# Mutating a helical minibinder against phage regulatory protein CII

The target was phage regulatory protein CII (CP76) from Aurantimonadaceae: MSELSPDDRALKVMTSALIDACGGACAAAQLLGKAQSLVSGYAVMSEPKRFMPLSDVATLERHCGQPIVSRWLVDRHTAPPKPEALALNDVGRLTIETGDVARVVLQALEDGRVDSAERQAIRRELGELVRAASLILEKVSQP

The starting design was an 80-residue minibinder: SILRPMIKIMIQELLRLLKKANKRLNDFSEFEAEHGASDADQDELDEGVLQDLIEIQNASADIVVVMLAYLKEEAEKANN

Structure prediction before any mutation:
């Protein structure tokens, strides 16, 4: 059917990050009162007509305390009409966010175990790295 | 330049690795909630998370190298 636009692909990536931040598709489905297969479908590229309703986005963001999709939407509103060229700041952001993932993982292992609170901290930093990587992908995917 | 398409492929691999790490964490949380987790289950998670970090660090470092090479090429073009 319709091929996903670059913006729609990015939206699905951010939707996937939101689902992950809530503990995965099973956990998110329970929160939404929906089938797991439907919730998984919001995030997969193979279902180009299925997107998470805004009400579900709001519910999940409130639960996980991280406005992953909403922040992405706001940031895109303030961006120029065409994606900016790859720049040194993109290198810096990728490096910083990778370091933040390393920091929380290594702190957890030093403290002995990756417990539930530490898993959530890692999920949060993984989400920030996904965001940084996704922005680079958008920039390098222009014709 | 071949570097820009290389960056695209490398970023896609990094995103795959990030999804894998999230899946490991979420699968474990689901398993723990439903069945409880033994010390062996927790040891397996800890090892897997460390390995995920190693893969992510390596992929990210490789991307940085290629991105810097690409930006150098672009800067040289702008000066000609």
């Amino acid at each position: 059917m319709s091929e996903l636009s670059p913006d729609d692909r990015a939206l699905k990536v951010m939707t996937s990050a939101l689902i992950d931040a809530c503990g995965g598709a099973c956990a998110a489905a329970q929160l939404l009162g929906k089938a797991q297969s439907l919730v998984s479908g919001y995030a997969v590229m193979s279902e180009p007509k299925r997107f998470m309703p805004l009400s579900d986005v709001a519910t999940l963001e409130r639960h996980c305390g991280q406005p992953i999709v909403s922040r992405w939407l706001v940031d895109r509103h303030t961006a120029p009409p065409k994606p900016e060229a790859l720049a040194l700041n993109d290198v810096g952001r990728l490096t910083i966010e990778t370091g933040d993932v390393a920091r929380v993982v290594l702190q957890a292992l030093e403290d002995g175990r990756v417990d539930s609170a530490e898993r959530q901290a890692i999920r949060r930093e993984l989400g920030e790295l996904v965001r940084a990587a996704s922005l680079i992908l958008e920039k390098v995917s222009q014709p | 330049s071949i570097l820009r398409p290389m960056i695209k492929i490398m970023i896609q691999e990094l995103l795959r690795l990030l999804k894998k790490a999230n899946k490991r964490l979420n699968d474990f949380s689901e398993f723990e909630a439903e069945h409880g987790a033994s010390d062996a289950d927790q040891d397996e998670l800890d090892e897997g998370v460390l390995q995920d970090l190693i893969e992510i660090q390596n992929a990210s470092a490789d991307i940085v190298v290629v991105m810097l090479a690409y930006l150098k090429e672009e800067a040289e073009k702008a000066n000609n």

The site lay mainly along two helical stretches of the target, Leu88 to Leu109 and Arg119 to Ser141, and the loop between them. Binder helix 1 followed the later stretch and also reached the target's Ser16, Asp20 and neighboring residues, while helix 2 followed the earlier one. Much of this surface was hydrophobic, but the target's Arg113, Arg119 and Arg123 made one end positively charged.

All structures and outcomes described here are predictions from a model, and none was checked by experiment. Each variant was compared with its parent, the best design up to that point. Mutations always refer to the binder.

## 1. L14E+L50M

The double mutant scored level with the starting design. Leu14, in binder helix 1, had only grazed the target's Leu94 and Ala133, and glutamate was similarly peripheral. In helix 2, methionine took over the contact of Leu50 with target Leu109, one hydrophobic side chain replacing another. Neither mutation was kept.

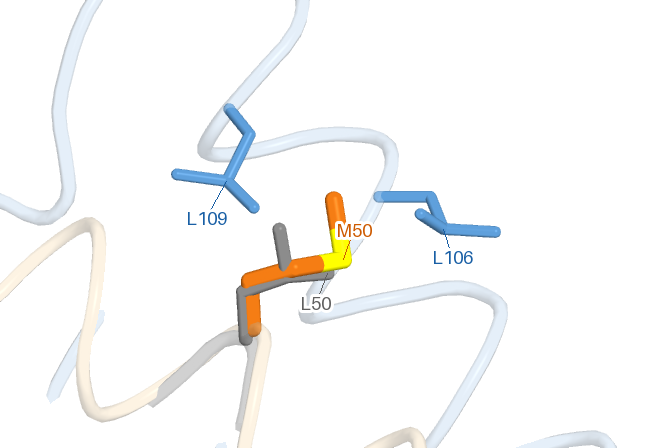
L50M beside target Leu106 and Leu109, with the old side chain in gray, the new one in orange and target residues in blue. Throughout, dashed lines are the polar contacts of just the one model drawn; a bond that most other predictions lack is treated as absent in the text.

## 2. S29P

Predicted affinity held steady with S29P. The hydroxyl-bearing Ser29 of binder helix 1 had hydrogen-bonded to target Arg119 and Arg123, whereas proline made no lasting contact. The salt bridges from binder Glu32 to target Arg119 and from binder Asp43 to target Arg113 also disappeared. These polar contacts were apparently dispensable, perhaps because water could replace them. The parent was retained.

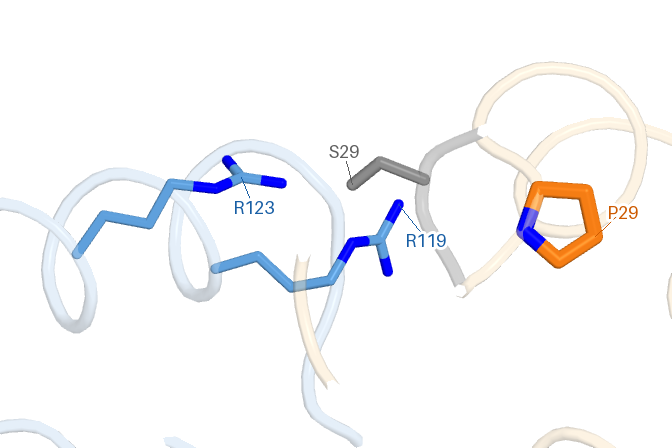
S29P with target Arg119 and Arg123.

## 3. I11V

The calculation neither favored nor disfavored I11V. Ile11 of binder helix 1 had rested against target Ala133, Ile136 and Leu137. Valine, one carbon smaller, no longer reached Ile136, but binder Gln12 came into contact with Leu137. The patch seemed to tolerate a smaller hydrophobic residue, and isoleucine stayed.

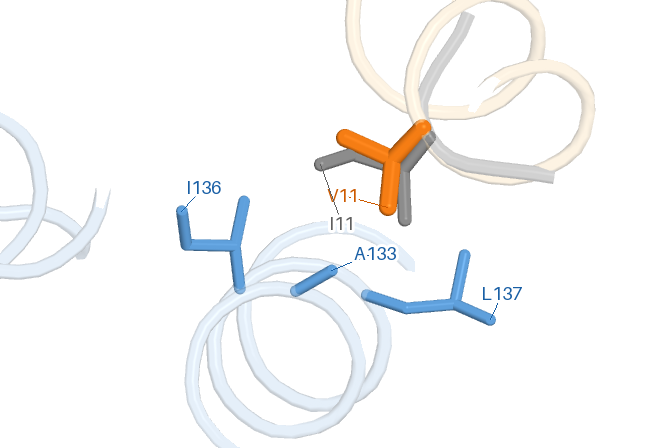
I11V with target Ala133, Ile136 and Leu137.

## 4. R4H+D46K

R4H+D46K brought no predicted gain or loss. In helix 1, histidine still touched target Val140 but lacked the hydrogen bonds of Arg4 to the backbone of Lys139 and Gln142. In helix 2, the charge reversal removed the salt bridge from Asp46 to target Arg113, and binder Asp43 lost its bridge too. Lysine instead lay against target Leu109 and Val114 and hydrogen-bonded to the Gly112 backbone, which may have compensated. The pair was not adopted.

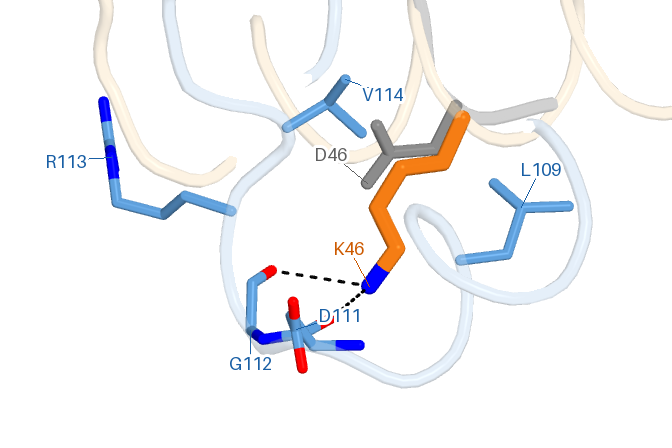
D46K with target Leu109 and the loop from Asp111 to Val114.

## 5. S60T

The S60T variant was about as likely to bind as its parent, by the model. Threonine preserved the hydrogen bond from Ser60, in binder helix 2, to target Thr98. Its extra methyl group was accompanied by a new contact with target Leu94, but this made no clear difference, so serine remained.

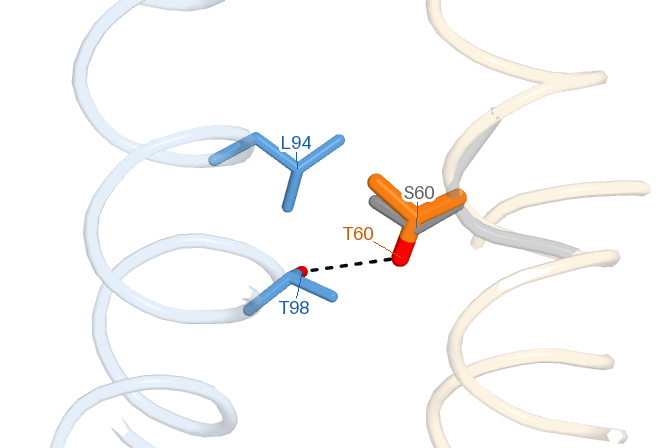
S60T with target Leu94 and Thr98.

## 6. Q57L

Q57L produced a predicted gain. Both glutamine and leucine at this helix 2 position merely brushed target Thr98 and Ala102, so the contacts did not explain the result. Leucine might have stabilized the binder helix or better suited the largely nonpolar surroundings. This variant became the parent.

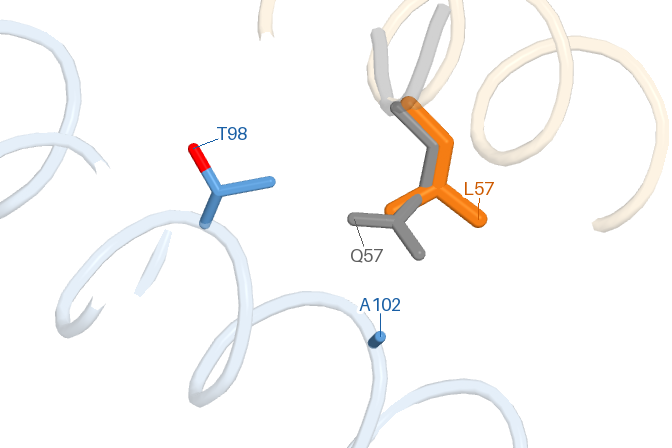
Q57L with target Thr98 and Ala102.

## 7. L53H

With L53H, the design scored on a par with the Q57L parent. Leu53 of binder helix 2 had sat among target Val101, Ala102, Val105 and Leu106. The more polar histidine touched only Ala102 and Val105, while binder Val49 gained a contact with target Val114. The thinner packing carried no evident penalty, but leucine was retained.

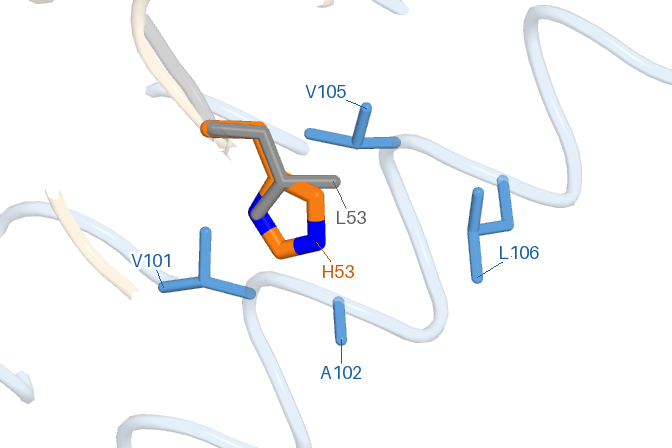
L53H with target Val101, Ala102, Val105 and Leu106.

## 8. N22F+D46E

Predicted affinity rose with N22F+D46E. Asn22, in binder helix 1, had lain against target Asp20 and Leu126. Phenylalanine covered Arg123, Leu126 and Gly127, where the absence of a glycine side chain could leave room for a flat ring. Binder Leu25 exchanged a backbone hydrogen bond to Arg123 for packing against it, and binder Lys19 lost its polar links to target Ser16 and Asp20.

In helix 2, the longer Glu46 preserved the salt bridge to target Arg113 and touched Val114 rather than hydrogen-bonding to its backbone. Neither mutation could be credited alone, and both joined Q57L in the new parent.

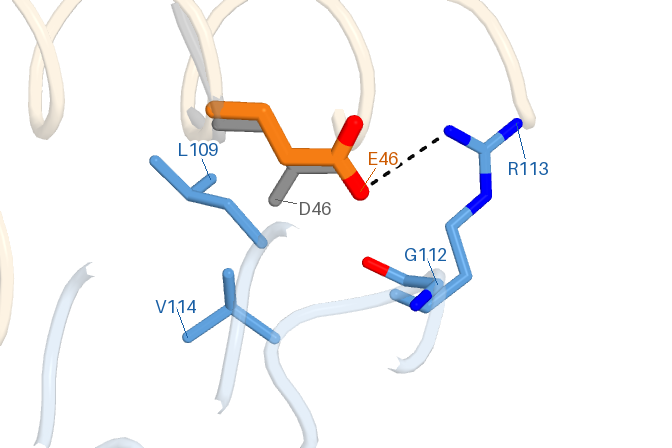
D46E with target Leu109, Gly112, Arg113 and Val114.

## 9. L50I

L50I left predicted affinity essentially unchanged. Isoleucine met target Leu109 from helix 2 just as leucine and methionine had, suggesting that the exact shape of this hydrophobic side chain mattered little. The mutation was set aside.

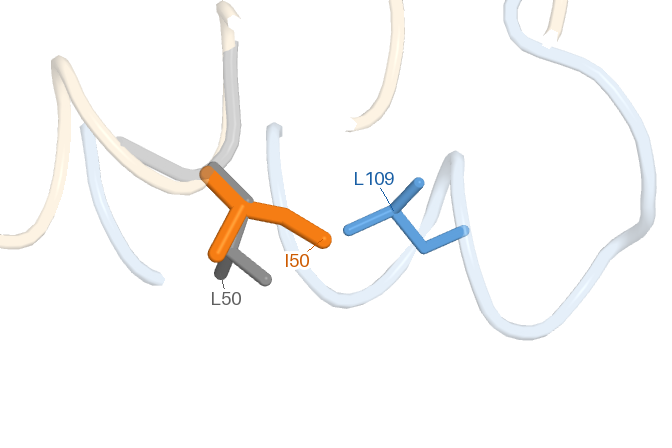
L50I with target Leu109.

## 10. F22Y+D43Y

This variant scored far below its parent. Tyr22 hydrogen-bonded to the backbone of target Arg123 and Gly127 and touched Asp20, but no longer packed against Gly127, and binder Leu25 came away from Arg123. In helix 2, Tyr43 made no persistent contact in place of the aspartate's salt bridge to target Arg113, and binder Glu46 lost its bridge as well.

The added hydroxyl at position 22, the weakened pairing with Arg113, or both could have been responsible. Both mutations were discarded.

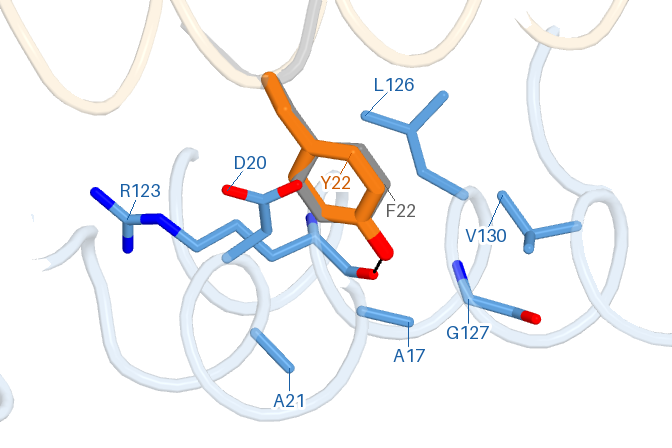
F22Y, with the old binder laid onto the new pose, among target residues including Asp20, Arg123, Leu126 and Gly127.

## 11. E46M

The calculation was indifferent to E46M. Methionine lay against target Leu109, Gly112 and Arg113 but could not form a salt bridge, and binder Asp43 also lost its bridge to Arg113. Binder Leu45 gained a contact with target Val114. As with lysine earlier, packing by a long side chain may have substituted for charge pairing. Glu46 stayed in the parent.

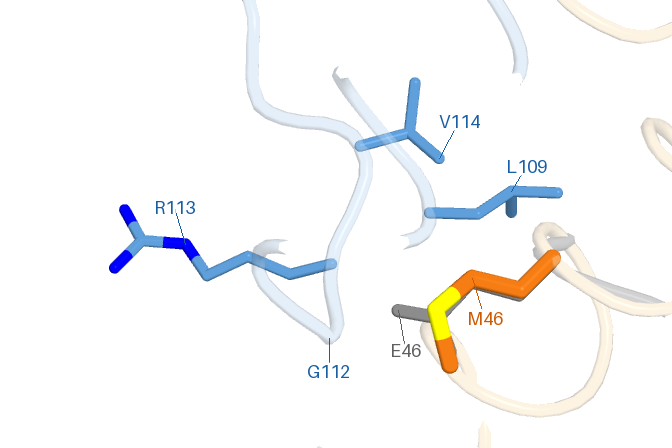
E46M, with the old binder laid onto the new pose, beside target Leu109, Gly112, Arg113 and Val114.

## 12. Q42E

No predicted gain or loss followed from Q42E. Gln42 of binder helix 2 had leaned against target Arg113, and glutamate did the same without forming a salt bridge. Simply adding negative charge near the arginine appeared to offer nothing, and the parent stood.

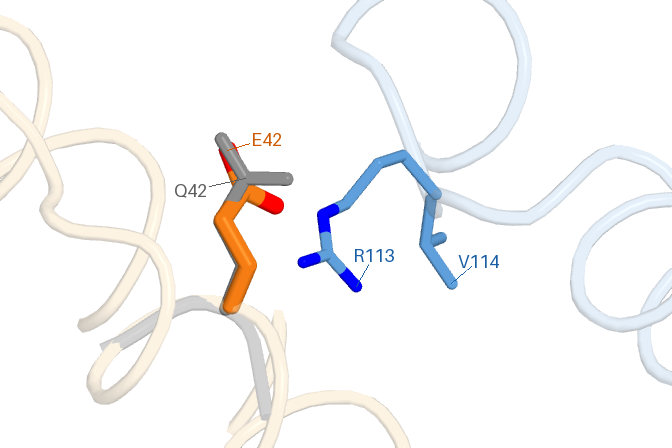
Q42E, with the old binder laid onto the new pose, beside target Arg113 and Val114.

## 13. Q42E+I63D

Q42E+I63D was less likely to bind than the parent, by the model. Glu42 again touched target Arg113. Farther along helix 2, Ile63 had packed against target Leu94, which aspartate scarcely reached. Contacts from binder Lys8 to target Val140 and from binder Met67 to target Asp90 were also lost. Because Q42E alone had been neutral, the likely cause was I63D, which put a short, charged side chain on a hydrophobic surface. The variant was dropped.

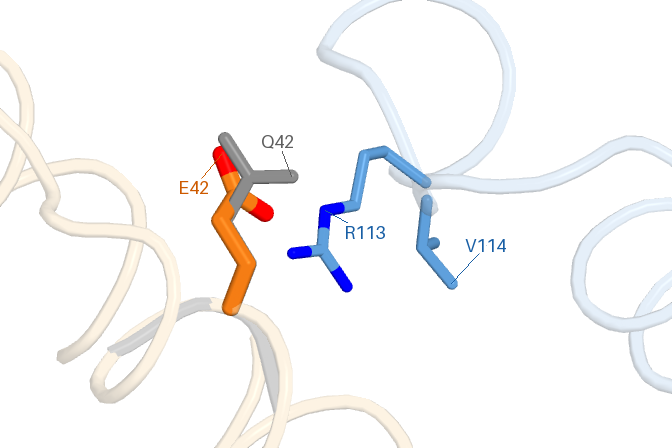
Q42E in the double mutant, with the old binder laid onto the new pose, beside target Arg113 and Val114.

## 14. R4H+L50I

This combination scored about the same as the parent. His4 again held on to target Val140 while giving up the hydrogen bonds to the Lys139 and Gln142 backbone, and Ile50 still met target Leu109. Since L50I alone had been neutral, those hydrogen bonds probably contributed little. Neither mutation was carried forward.

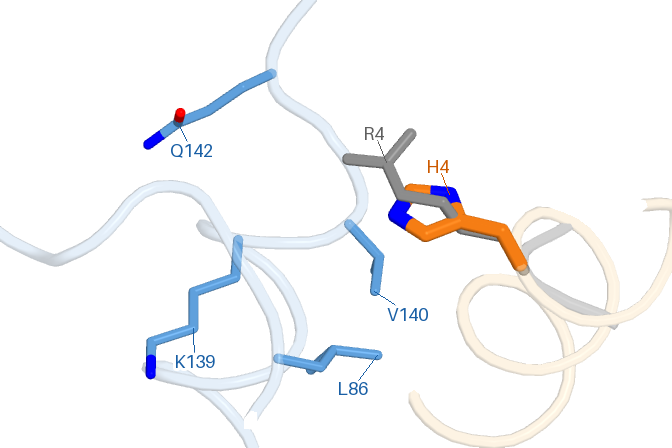
R4H with target Leu86, Lys139, Val140 and Gln142.

## 15. L18F+L25E

L18F+L25E caused a large predicted loss. In binder helix 1, the bulkier Phe18 touched target Leu126 and Val130 instead of Leu129 and Val130. Glu25 formed a salt bridge with target Arg123 but gave up leucine's packing against Arg119, Ile122 and Arg123. Binder Ile7, Leu15 and Ala21 also lost contacts, while binder Leu53 and Ile56 reached target Leu126.

The pattern suggested a disturbed fit along helix 1, for which a new salt bridge did not compensate. The two mutations were not tested separately, and both leucines were kept.

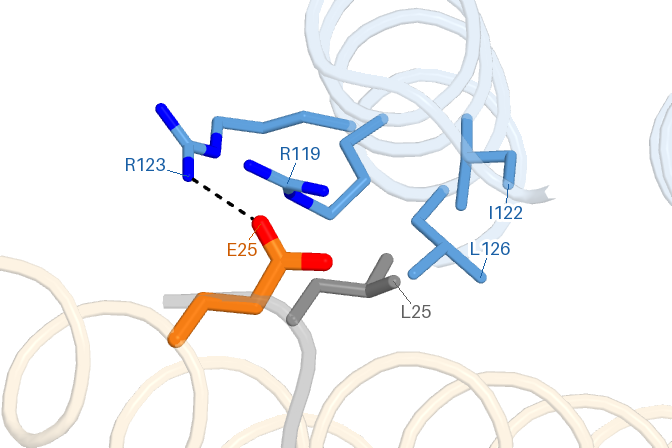
L25E with target Arg119, Ile122, Arg123 and Leu126.

## 16. Q42G

Predicted affinity neither rose nor fell appreciably with Q42G. Removing the side chain ended its contact with target Arg113, and binder Glu46 stopped packing against that arginine. In helix 1, Lys19 gained a contact with target Ser16, and Phe22 and Asn26 with target Ala17. Together with Q42E, this suggested that position 42 was of minor importance. Glutamine remained.

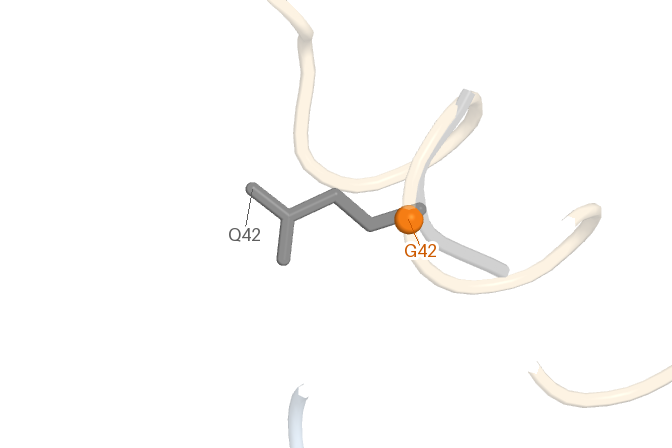
Q42G, with the old binder laid onto the new pose and no target residue close enough to be drawn.

## 17. D39K

D39K was strongly disfavored by the calculation. Asp39 of binder helix 2 had formed a salt bridge with target Arg113, whereas lysine found no stable partner. Binder Asp43 lost its bridge too, and in helix 1 Phe22 left target Gly127 and Leu25 left target Arg123. Loss of the Asp43 bridge had been tolerated before, so the likelier explanation was the charge reversal at position 39, with repulsion from Arg113 perhaps shifting the binder. Aspartate was retained.

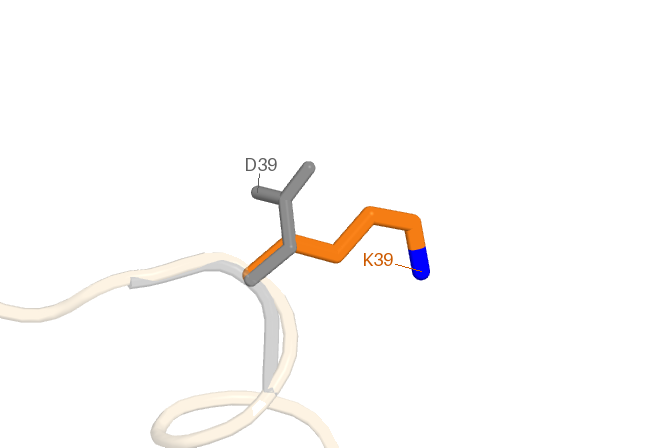
D39K, with the old binder laid onto the new pose and no target residue near enough to be shown.

## 18. F22L

Predicted affinity fell with F22L. Leucine still touched target Arg123 and Leu126 but contacted Asp20 in place of Gly127. Binder Leu25 lost its packing on Arg123, and binder Lys19 regained its salt bridge to target Asp20. Hydrophobicity alone thus seemed insufficient at position 22. Of asparagine, tyrosine, leucine and phenylalanine, only the last had packed against Gly127, and it was kept.

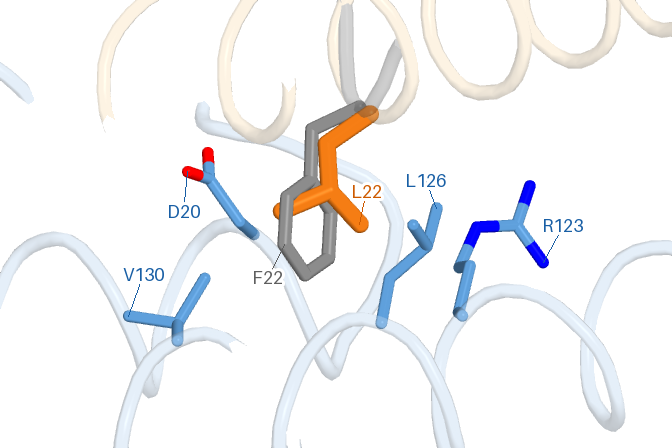
F22L, with the old binder laid onto the new pose, beside target Asp20, Arg123, Leu126 and Val130.

## What the predictions favor

The best design, N22F+D46E+Q57L, scored far above the starting design, and its interface was modelled with confidence.

Its sequence was: SILRPMIKIMIQELLRLLKKAFKRLNDFSEFEAEHGASDADQDELEEGVLQDLIEILNASADIVVVMLAYLKEEAEKANN

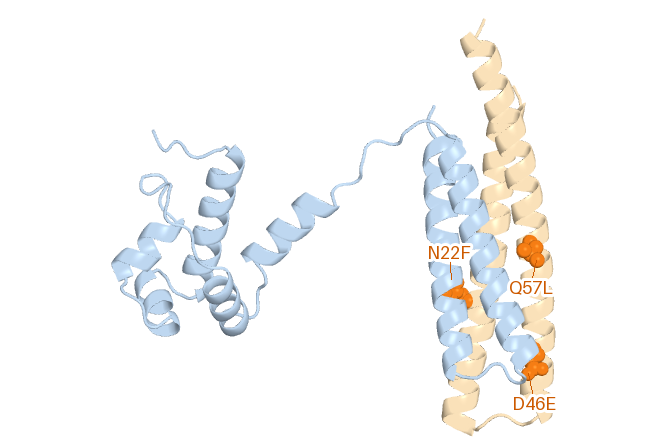
The final complex, with the target in pale blue, the binder in pale orange and the side chains that differ from the start as orange spheres.

The predictions favored a hydrophobic face on each binder helix. On helix 1, Ile11, Leu15, Leu18, Phe22 and Leu25 covered the target from Leu137 back to Arg119. Position 22 did best with phenylalanine against target Arg123, Leu126 and Gly127. On helix 2, Val49, Leu50, Leu53, Ile63, Met67 and Leu71 followed the target from Leu109 back to Leu86. Position 63 appeared to need a nonpolar side chain facing target Leu94, and leucine outscored glutamine at position 57 despite little direct contact.

Among the charged contacts, the calculation gave the clearest support to an acidic residue at binder position 39, opposite target Arg113. Binder positions 4, 11, 14, 29, 42, 46, 50, 53 and 60 tolerated the substitutions tried, even some that removed hydrogen bonds or salt bridges.

On these predictions, a binder should avoid lysine at 39, leucine at 22 and probably aspartate at 63, as well as the combinations F22Y+D43Y and L18F+L25E. In both of those pairs, new polar contacts came with lost packing, and predicted affinity fell sharply.